The target is Hcp, the protein that forms the tube of the type VI secretion system, here from Burkholderiaceae. The site is a face of β-strands bordered by loops and short helices.

Target sequence: MADNGITIVLAGIEGENGEEKAALNVMNWNWGMSNYPQDRSDGGLSSGTAQVSGINFQKQFCKGSPIIMKYLTTGKHFSTGTLEMRKSTGKPTPEVFLKVDLTNVFVATYTTGSDGSTDEMVENVSLVFESMNVAYHPQKTPDGSLDAAIEFTYDRSTKKTGKE

Starting binder: GAEEVLELLEELLEKAAEAGFSPEAIEVFRRLFENIARAVYAGGESPFRAEDVFEIALADFRQQGYARDADELHRLFQRILNQ

Predicted starting complex, target first:
């Protein structure tokens, strides 16, 4: 599988050969939120509250896959999760331009299978979480270096949203 | 707990059936909701409230192509909470 620069680290999936945590390669991911108008008792509409989805992603089967299965079946959760996306900045190693930090991460669904024509197994994983922080680093012109992060934070327990 | 949240789900889905939701849409939402509820409540005490589970399930339901059904289901849920 080609490295597309997207990884997720789940606290509880250990790395190999002295690494504390394994970075899992993510093939693609999606997440979304919506704000629905709420009905009022008088029949009018008012501004709603944001509805924030879980994170869904695809990955190839790896050493972390049985651990994800175990967390799903036992109801154990990861204390943190970190999804990172990287891009070239002209330096030898791609740099993280998007970082998504999650707390209290639960595995809601897991599916996997093979198309029967390769040894490749693709998995679909859905995560739900209590809080998230999104940090985006714009790329400066003309040198392509990354600027300071612009952040968004959401916490289900307090319903707080916005830039920190 | 989980039992109370699942009872609320069944009340909601009865209202949805009465409102003309297809059995397919009802089962899609039920599965989404149950998977989330199982995940967050299986280990005992949870930071997730019933409303959180509902809102996550609605967001997922919308992303699966049921945006109009999700809007109506949200309205039905609000009416149940305001009784």
């Amino acid at each position: 599988m080609a490295d597309n620069g997207i990884t997720i680290v789940l606290a509880g999936i250990e790395g190999e050969n002295g690494e504390e945590k394994a970075a899992l390669n993510v093939m693609n991911w999606n997440w979304g939120m919506s704000n629905y108008p709420q009905d009022r008792s008088d029949g009018g509409l008012s501004s709603g509250t944001a509805q924030v989805s879980g994170i869904n992603f695809q990955k190839q089967f790896c050493k972390g896959s049985p651990i994800i299965m175990k967390y799903l079946t036992t109801g154990k959760h990861f204390s943190t999760g970190t999804l990172e996306m990287r891009k070239s900045t002209g330096k030898p190693t791609p740099e993280v331009f998007l970082k998504v930090d999650l707390t209290n991460v639960f595995v809601a669904t897991y599916t996997t299978g093979s198309d029967g024509s390769t040894d490749e197994m693709v998995e679909n994983v859905s995560l739900v979480f209590e809080s998230m922080n999104v940090a985006y680093h714009p790329q400066k012109t003309p040198d392509g270096s990354l600027d300071a992060a612009i952040e968004f934070t959401y916490d289900r327990s307090t319903k707080k949203t916005g830039k920190e | 707990g989980a039992e109370e949240v699942l009872e609320l789900l069944e009340e909601l889905l009865e209202k949805a059936a009465e409102a003309g939701f297809s059995p397919e849409a009802i089962e899609v939402f039920r599965r989404l909701f149950e998977n989330i509820a199982r995940a967050v409540y299986a280990g005992g005490e949870s930071p997730f409230r019933a409303e959180d589970v509902f809102e996550i399930a609605l967001a997922d339901f919308r992303q699966q192509g049921y945006a109009r059904d999700a809007d109506e289901l949200h309205r039905l849920f609000q009416r149940i909470l305001n009784q």

The 83-residue binder meets the site with helices 2, 3 and 4 and the loop after helix 2. All structures and outcomes here are computed predictions, not verified by measurement. Each step edits the best design so far and is compared with it.

## Step 1

The edits are I56→A, D60→E and Q78→S. In helix 3, I56 rests against target V128 and R156, and D60 grazes target S53 and G54. Q78, in helix 4, meets target Q38.

Predicted binding moves in neither direction, and the starting design stays. A56 keeps only faint contacts and S78 none, while the longer E60 hydrogen-bonds to target N56 and the G54 backbone. New bonds may offset lost packing.

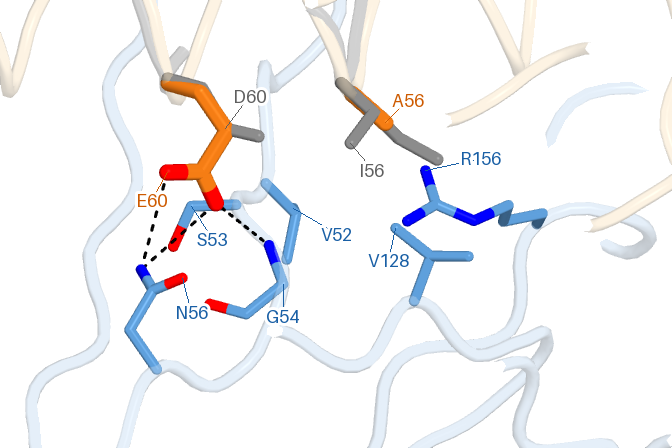
I56→A and D60→E near target G54, N56, V128 and R156, with old side chains gray, new ones orange and target residues blue. Each close-up shows one of several predicted models, with close polar atoms joined by dashes; the text counts only contacts that most of the models share.

## Step 2

This step makes A39→Y and V40→I in helix 2, and E55→M. A39 lies against target A108 and V40 against target F106. E55 contacts target Q51 and forms a salt bridge with target K159.

The prediction flags a possible large affinity loss, and the edits are dropped. The binder has no reliable placement, so its contacts cannot be read. Crowding at helix 2 is one plausible cause.

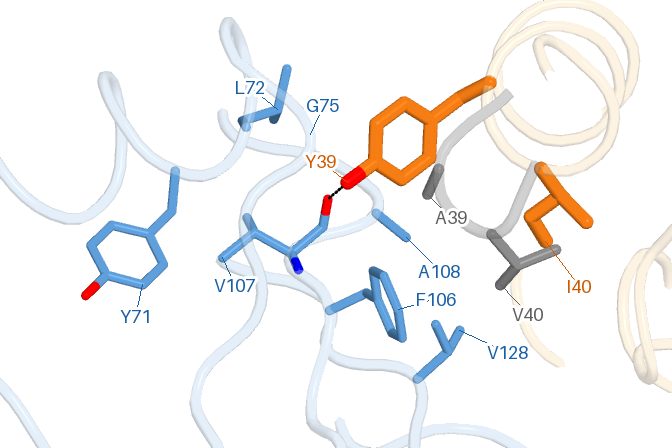
A39→Y and V40→I near target F106, A108 and V128.

## Step 3

The edits are P47→F in the loop and H74→Y in helix 4. P47 touches target E130. H74 lies against target Y36 and hydrogen-bonds to target Q51.

With these edits, predicted affinity rises, giving a new best design so far. F47 spreads across target H77, N104, F106 and E130, while Y74 keeps the Y36 contact without the hydrogen bond. The broad ring at 47 probably helps by covering more surface than proline, though neither edit is tested alone.

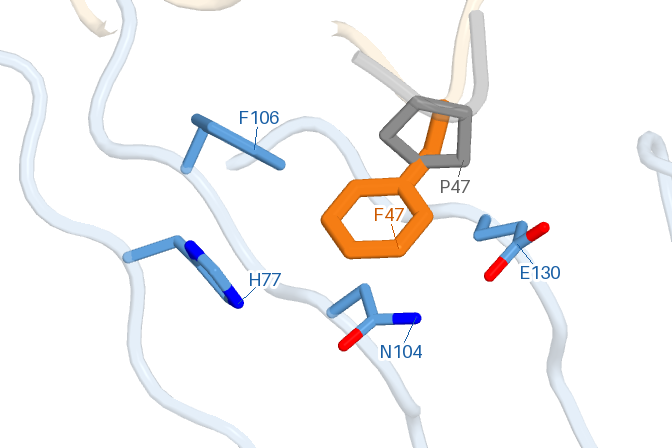
P47→F beside target H77, N104, F106 and E130.

## Step 4

Here G43→N and F47→Y in the loop accompany Q78→S. G43 brushes target G75, F47 covers the patch around target F106, and Q78 now has no lasting contact.

Predicted binding moves upward, and all three edits carry forward. The N43 amide hydrogen-bonds to the backbone of target T74 and G75. Y47 covers the same patch, and S78 only skims the target. The new bonds are the likeliest benefit, apparently outweighing lost contacts at binder F48 and D71.

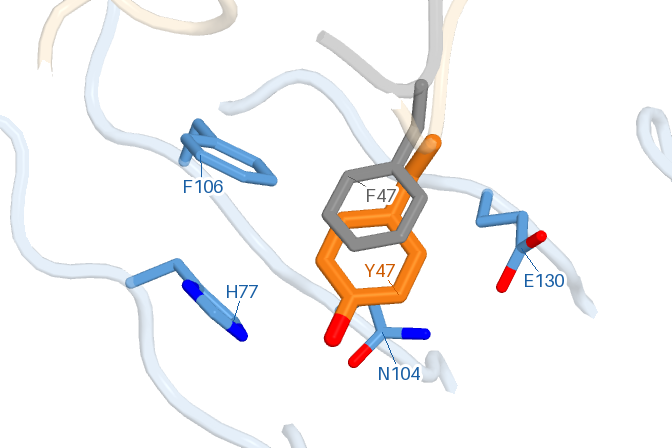
F47→Y beside target H77, N104, F106 and E130.

## Step 5

The edits are E51→I and A59→G in helix 3, and D71→E in helix 4. E51 grazes target K160, A59 sits against target Q51 and S53, and D71 makes no regular contact.

The predicted effect on affinity is negligible, so the edits are set aside. I51 is out of contact, G59 retains little packing, and binder Q63 loses its bond to target S53. E71 reaches target Y36, which may help compensate.

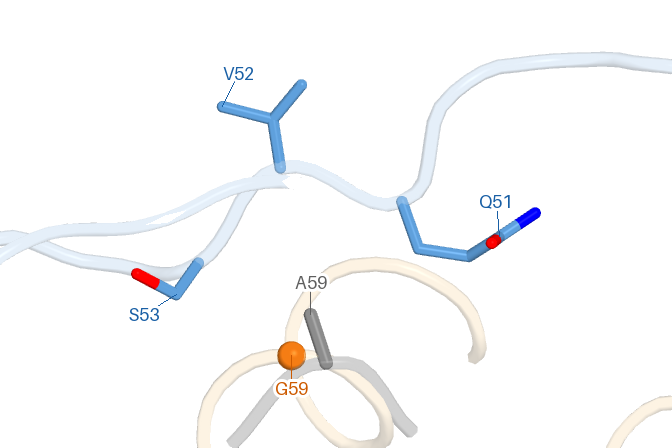
A59→G near target Q51, V52 and S53.

## Step 6

This step makes A42→H, I56→Q and Q63→G. A42, in the loop, lightly touches target T74 and G75. I56 lies against target V128 and R156, and Q63 hydrogen-bonds to target S53.

Predicted affinity falls sharply, and the edits are discarded. H42 bonds to the target T74 backbone and Q56 to target R156, but G63 loses contact and binder Y47 comes away from target H77, N104 and F106. Histidine may displace the loop, glutamine may suit the nonpolar V128 surface poorly, and glycine may weaken helix 3.

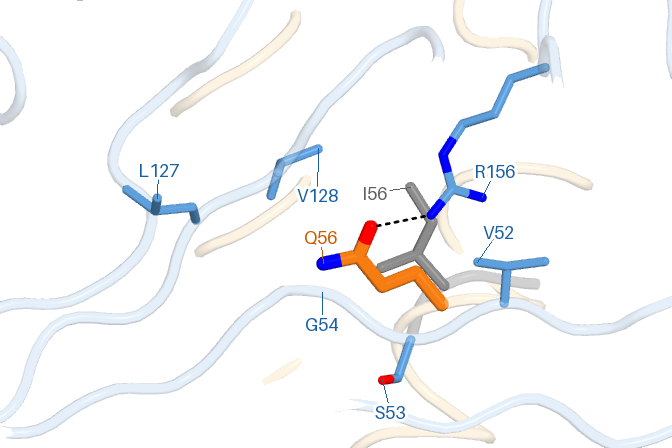
I56→Q near target S53, G54, V128 and R156.

## Step 7

The edits are Y47→F, D60→E and Q63→M. Y47 covers target H77, N104, F106 and E130. D60 hydrogen-bonds to the target G54 backbone, and Q63 to target S53.

The direction of predicted binding is upward, and this becomes the best design so far. F47 keeps the same partners, E60 adds a bond to target N56, and the flexible, nonpolar M63 lies along target N30, W31 and G32. Binder R62 also bonds to target S34, and binder D71 regains target Y36. Wider coverage of the strands probably helps, but no edit is isolated.

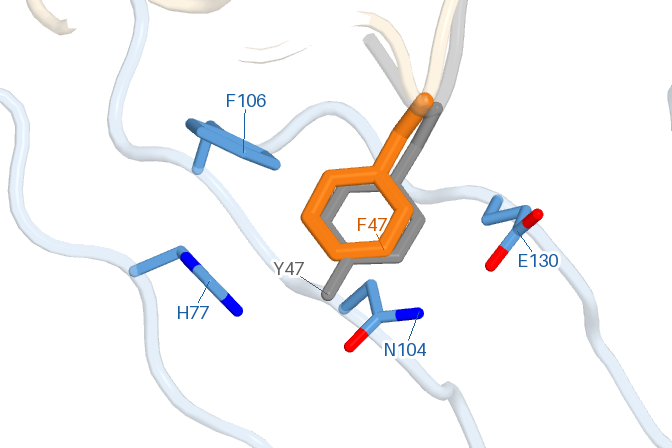
Y47→F beside target H77, N104, F106 and E130.

## Step 8

Here E45→S and F47→Y in the loop join I56→E. E45 brushes target H77 and F106, F47 covers that same patch, and I56 contacts target V128 and R156.

The model signals a possible steep loss of affinity, and the edits are not kept. No dependable bound arrangement emerges. Tyrosine at 47 is tolerated in step 4, so suspicion falls more on E56, which would put a charge against nonpolar target V128.

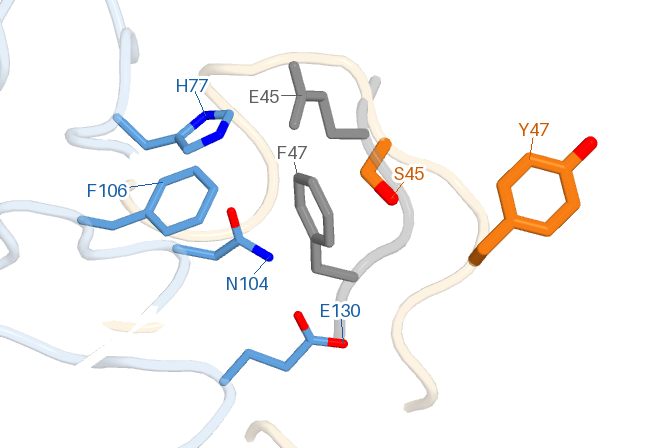
F47→Y and E45→S near target H77, N104, F106 and E130, with the variant laid onto the earlier design's pose.

## Step 9

The edits are A39→W, V40→Y and Y74→Q. A39 skims target G75 and F106 to A108, V40 meets target F106, and Y74 lies against target Y36.

With this set, modelled affinity drops a long way, and the best design so far stands. The binder shifts position. W39 contacts target G75, F106, A108 and V128, Y40 loses contact, and Q74 bonds to the target Y36 backbone. Binder N35 and I36 leave target T109 and V128, suggesting that large rings push helix 2 out of its seat.

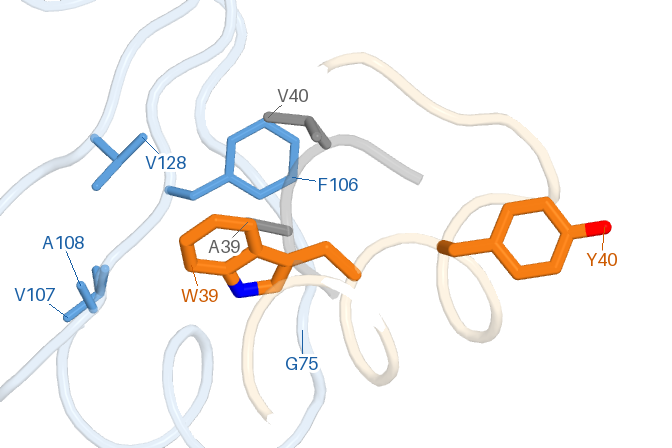
A39→W and V40→Y near target F106, A108 and V128, with the old binder laid onto the new pose.

## Step 10

This step makes A2→K in helix 1 and I26→L in helix 2. Neither original residue engages the target.

Predicted binding is essentially level, and neither edit is retained. Both new side chains remain off the interface, which probably explains the result, although binder Y74 picks up target Q38 and T49.

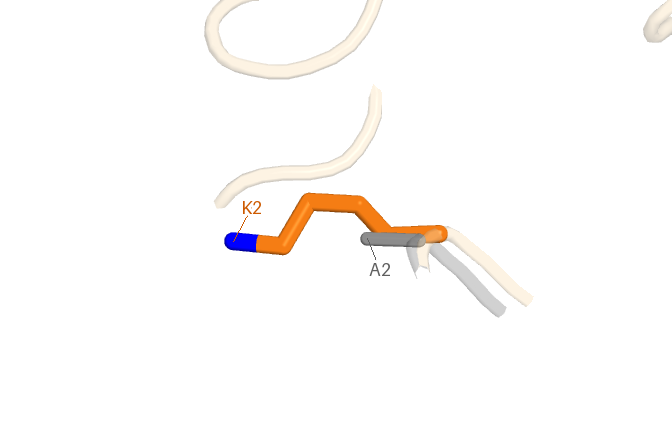
A2→K, with no target residue close enough to draw.

## Step 11

The edits are D52→Q and E55→T in helix 3. Both acids form salt bridges with target K160. D52 also contacts target R156, and E55 target Q51.

The prediction points to a possible affinity loss, and the edits are dropped. Q52 bonds to the target R156 backbone and T55 still touches target Q51, but both salt bridges vanish, as does the bond from binder R62 to target S34. Neutral side chains likely complement this basic patch less well.

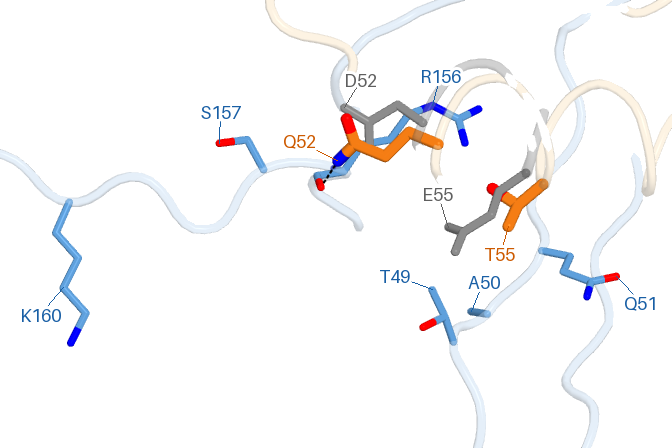
D52→Q and E55→T near target Q51, R156 and K160.

## Step 12

Here the edits are E11→R, F54→L and I80→V, in helices 1, 3 and 4. None of these residues holds a contact with the target.

Predicted affinity stays about where it was, as does the best design so far. The replacements also miss the target, so the interface is probably little disturbed.

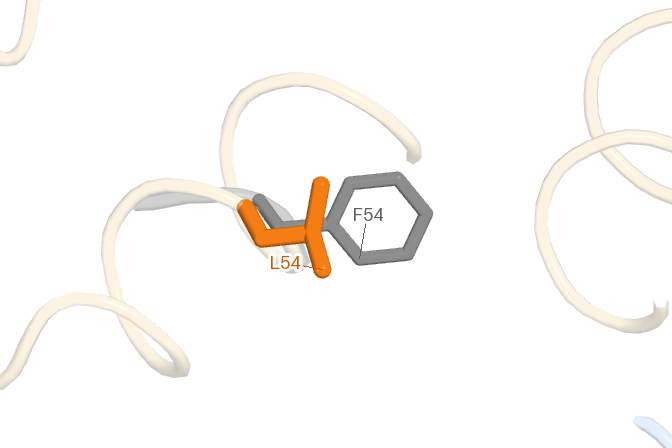
F54→L, with no target residue near enough to show.

## Step 13

The edits are N35→R, V40→A and E45→R. N35 rests against target T109 and V40 against target F106, while E45 grazes target H77 and F106.

Predicted binding moves steeply downward, and the edits are discarded. R35 keeps T109 and R45 brushes H77, but A40 no longer reaches F106. Lost nonpolar packing is a plausible cause, although the added positive charges may contribute.

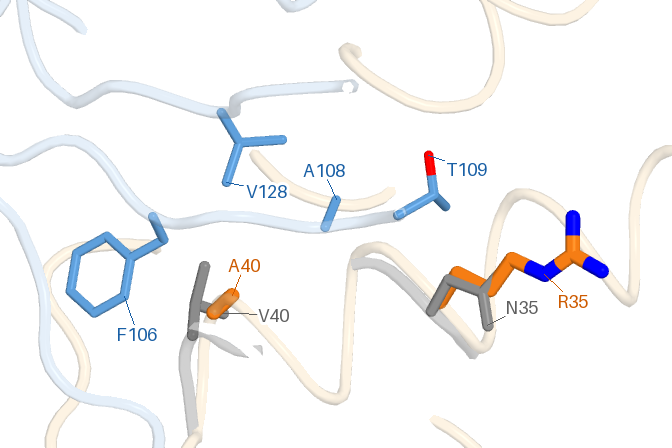
N35→R and V40→A near target F106, A108, T109 and V128.

## Step 14

This step makes E55→K, L58→M and S78→L. E55 pairs with target K160 and contacts target Q51, which L58 also grazes. S78 is free of the target.

The model indicates little likely effect on affinity, and the edits are left behind. K55 keeps Q51 and bonds to the target G48 backbone, but loses the salt bridge and approaches the like charge of target K159. M58 and L78 add no contacts. An acid at 55 thus seems dispensable, hinting that D52 matters more in step 11.

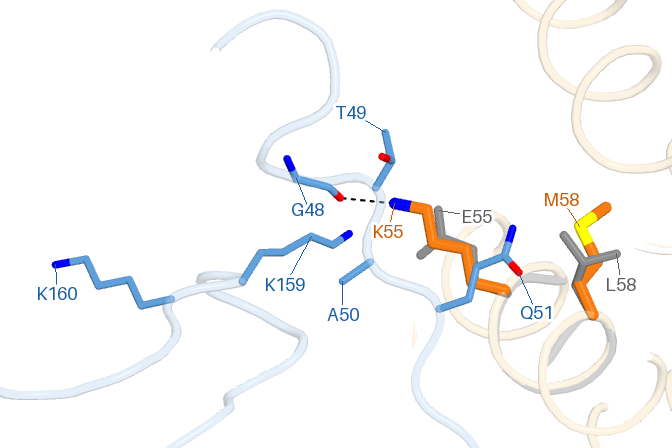
E55→K and L58→M near target G48, Q51, K159 and K160.

## Step 15

The edits are E45→T, L58→Y and M63→L. E45 lightly touches target H77 and F106, and L58 target Q51. M63 lies along target N30, W31 and G32.

With these edits, computed affinity holds roughly steady, so none carries forward. T45 loses contact and L63 reaches only G32. Y58 settles against Q51, and binder F54 and F77 gain target L45, perhaps balancing the losses.

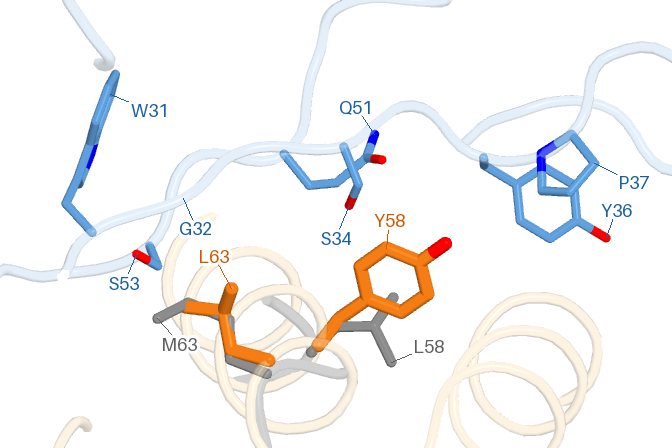
M63→L and L58→Y near target W31, G32 and Q51.

## Step 16

The edits are A39→D, R62→H and S78→Q. A39 skims target G75 and F106 to A108, R62 hydrogen-bonds to target S34, and S78 makes no sustained contact.

Predicted binding heads downward, and the edits are dropped. D39 presses against target F106, H62 bonds to target Y36 instead of S34, and Q78 grazes target Q38. Binder E60 loses its bond to the target G54 backbone. That loss, or a charge against the F106 ring, may be responsible.

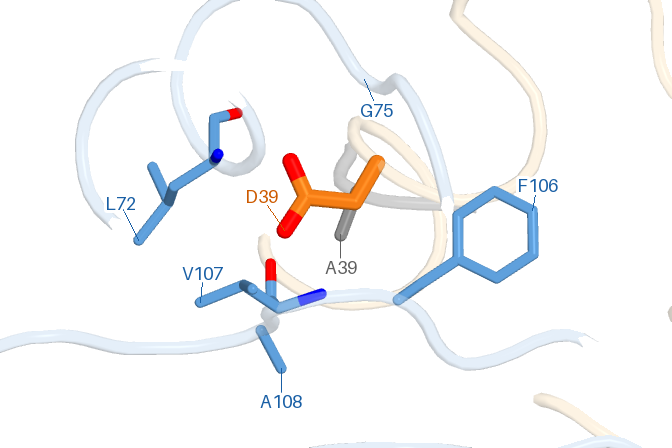
A39→D near target G75, F106, V107 and A108.

## The final design

The best design overall comes from step 7 and carries G43→N, P47→F, D60→E, Q63→M, H74→Y and Q78→S. Its predicted binding is far better than the start's, and its interface is modelled with confidence.

Final binder: GAEEVLELLEELLEKAAEAGFSPEAIEVFRRLFENIARAVYANGESFFRAEDVFEIALAEFRMQGYARDADELYRLFSRILNQ

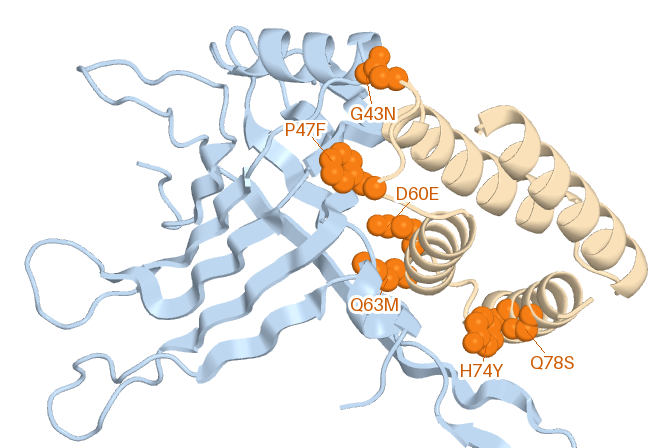
The final complex, with the target pale blue, the binder pale orange and side chains that differ from the start as orange spheres.

## What the target wants

The predictions favor nonpolar cover for target F106 and V128, supplied by binder I36, V40, F48 and I56, with an aromatic ring at binder 47 extending toward target H77, N104 and E130. Phenylalanine and tyrosine both serve there.

Around this core, they favor binder N43 for the target T74 and G75 backbone, an acid at binder 52 for target K160, E60 for target G54 and N56, and R62 for target S34. Binder M63 lies along target N30 to G32, and binder D71 and Y74 engage target Y36. Binder positions 55, 58 and 78 appear tolerant.

The predictions disfavor bulk or charge at binder 39, larger or smaller replacements for V40, polar side chains at 56, and neutralizing 52 and 55 together. Because every step combines edits, these preferences for individual positions remain inferences.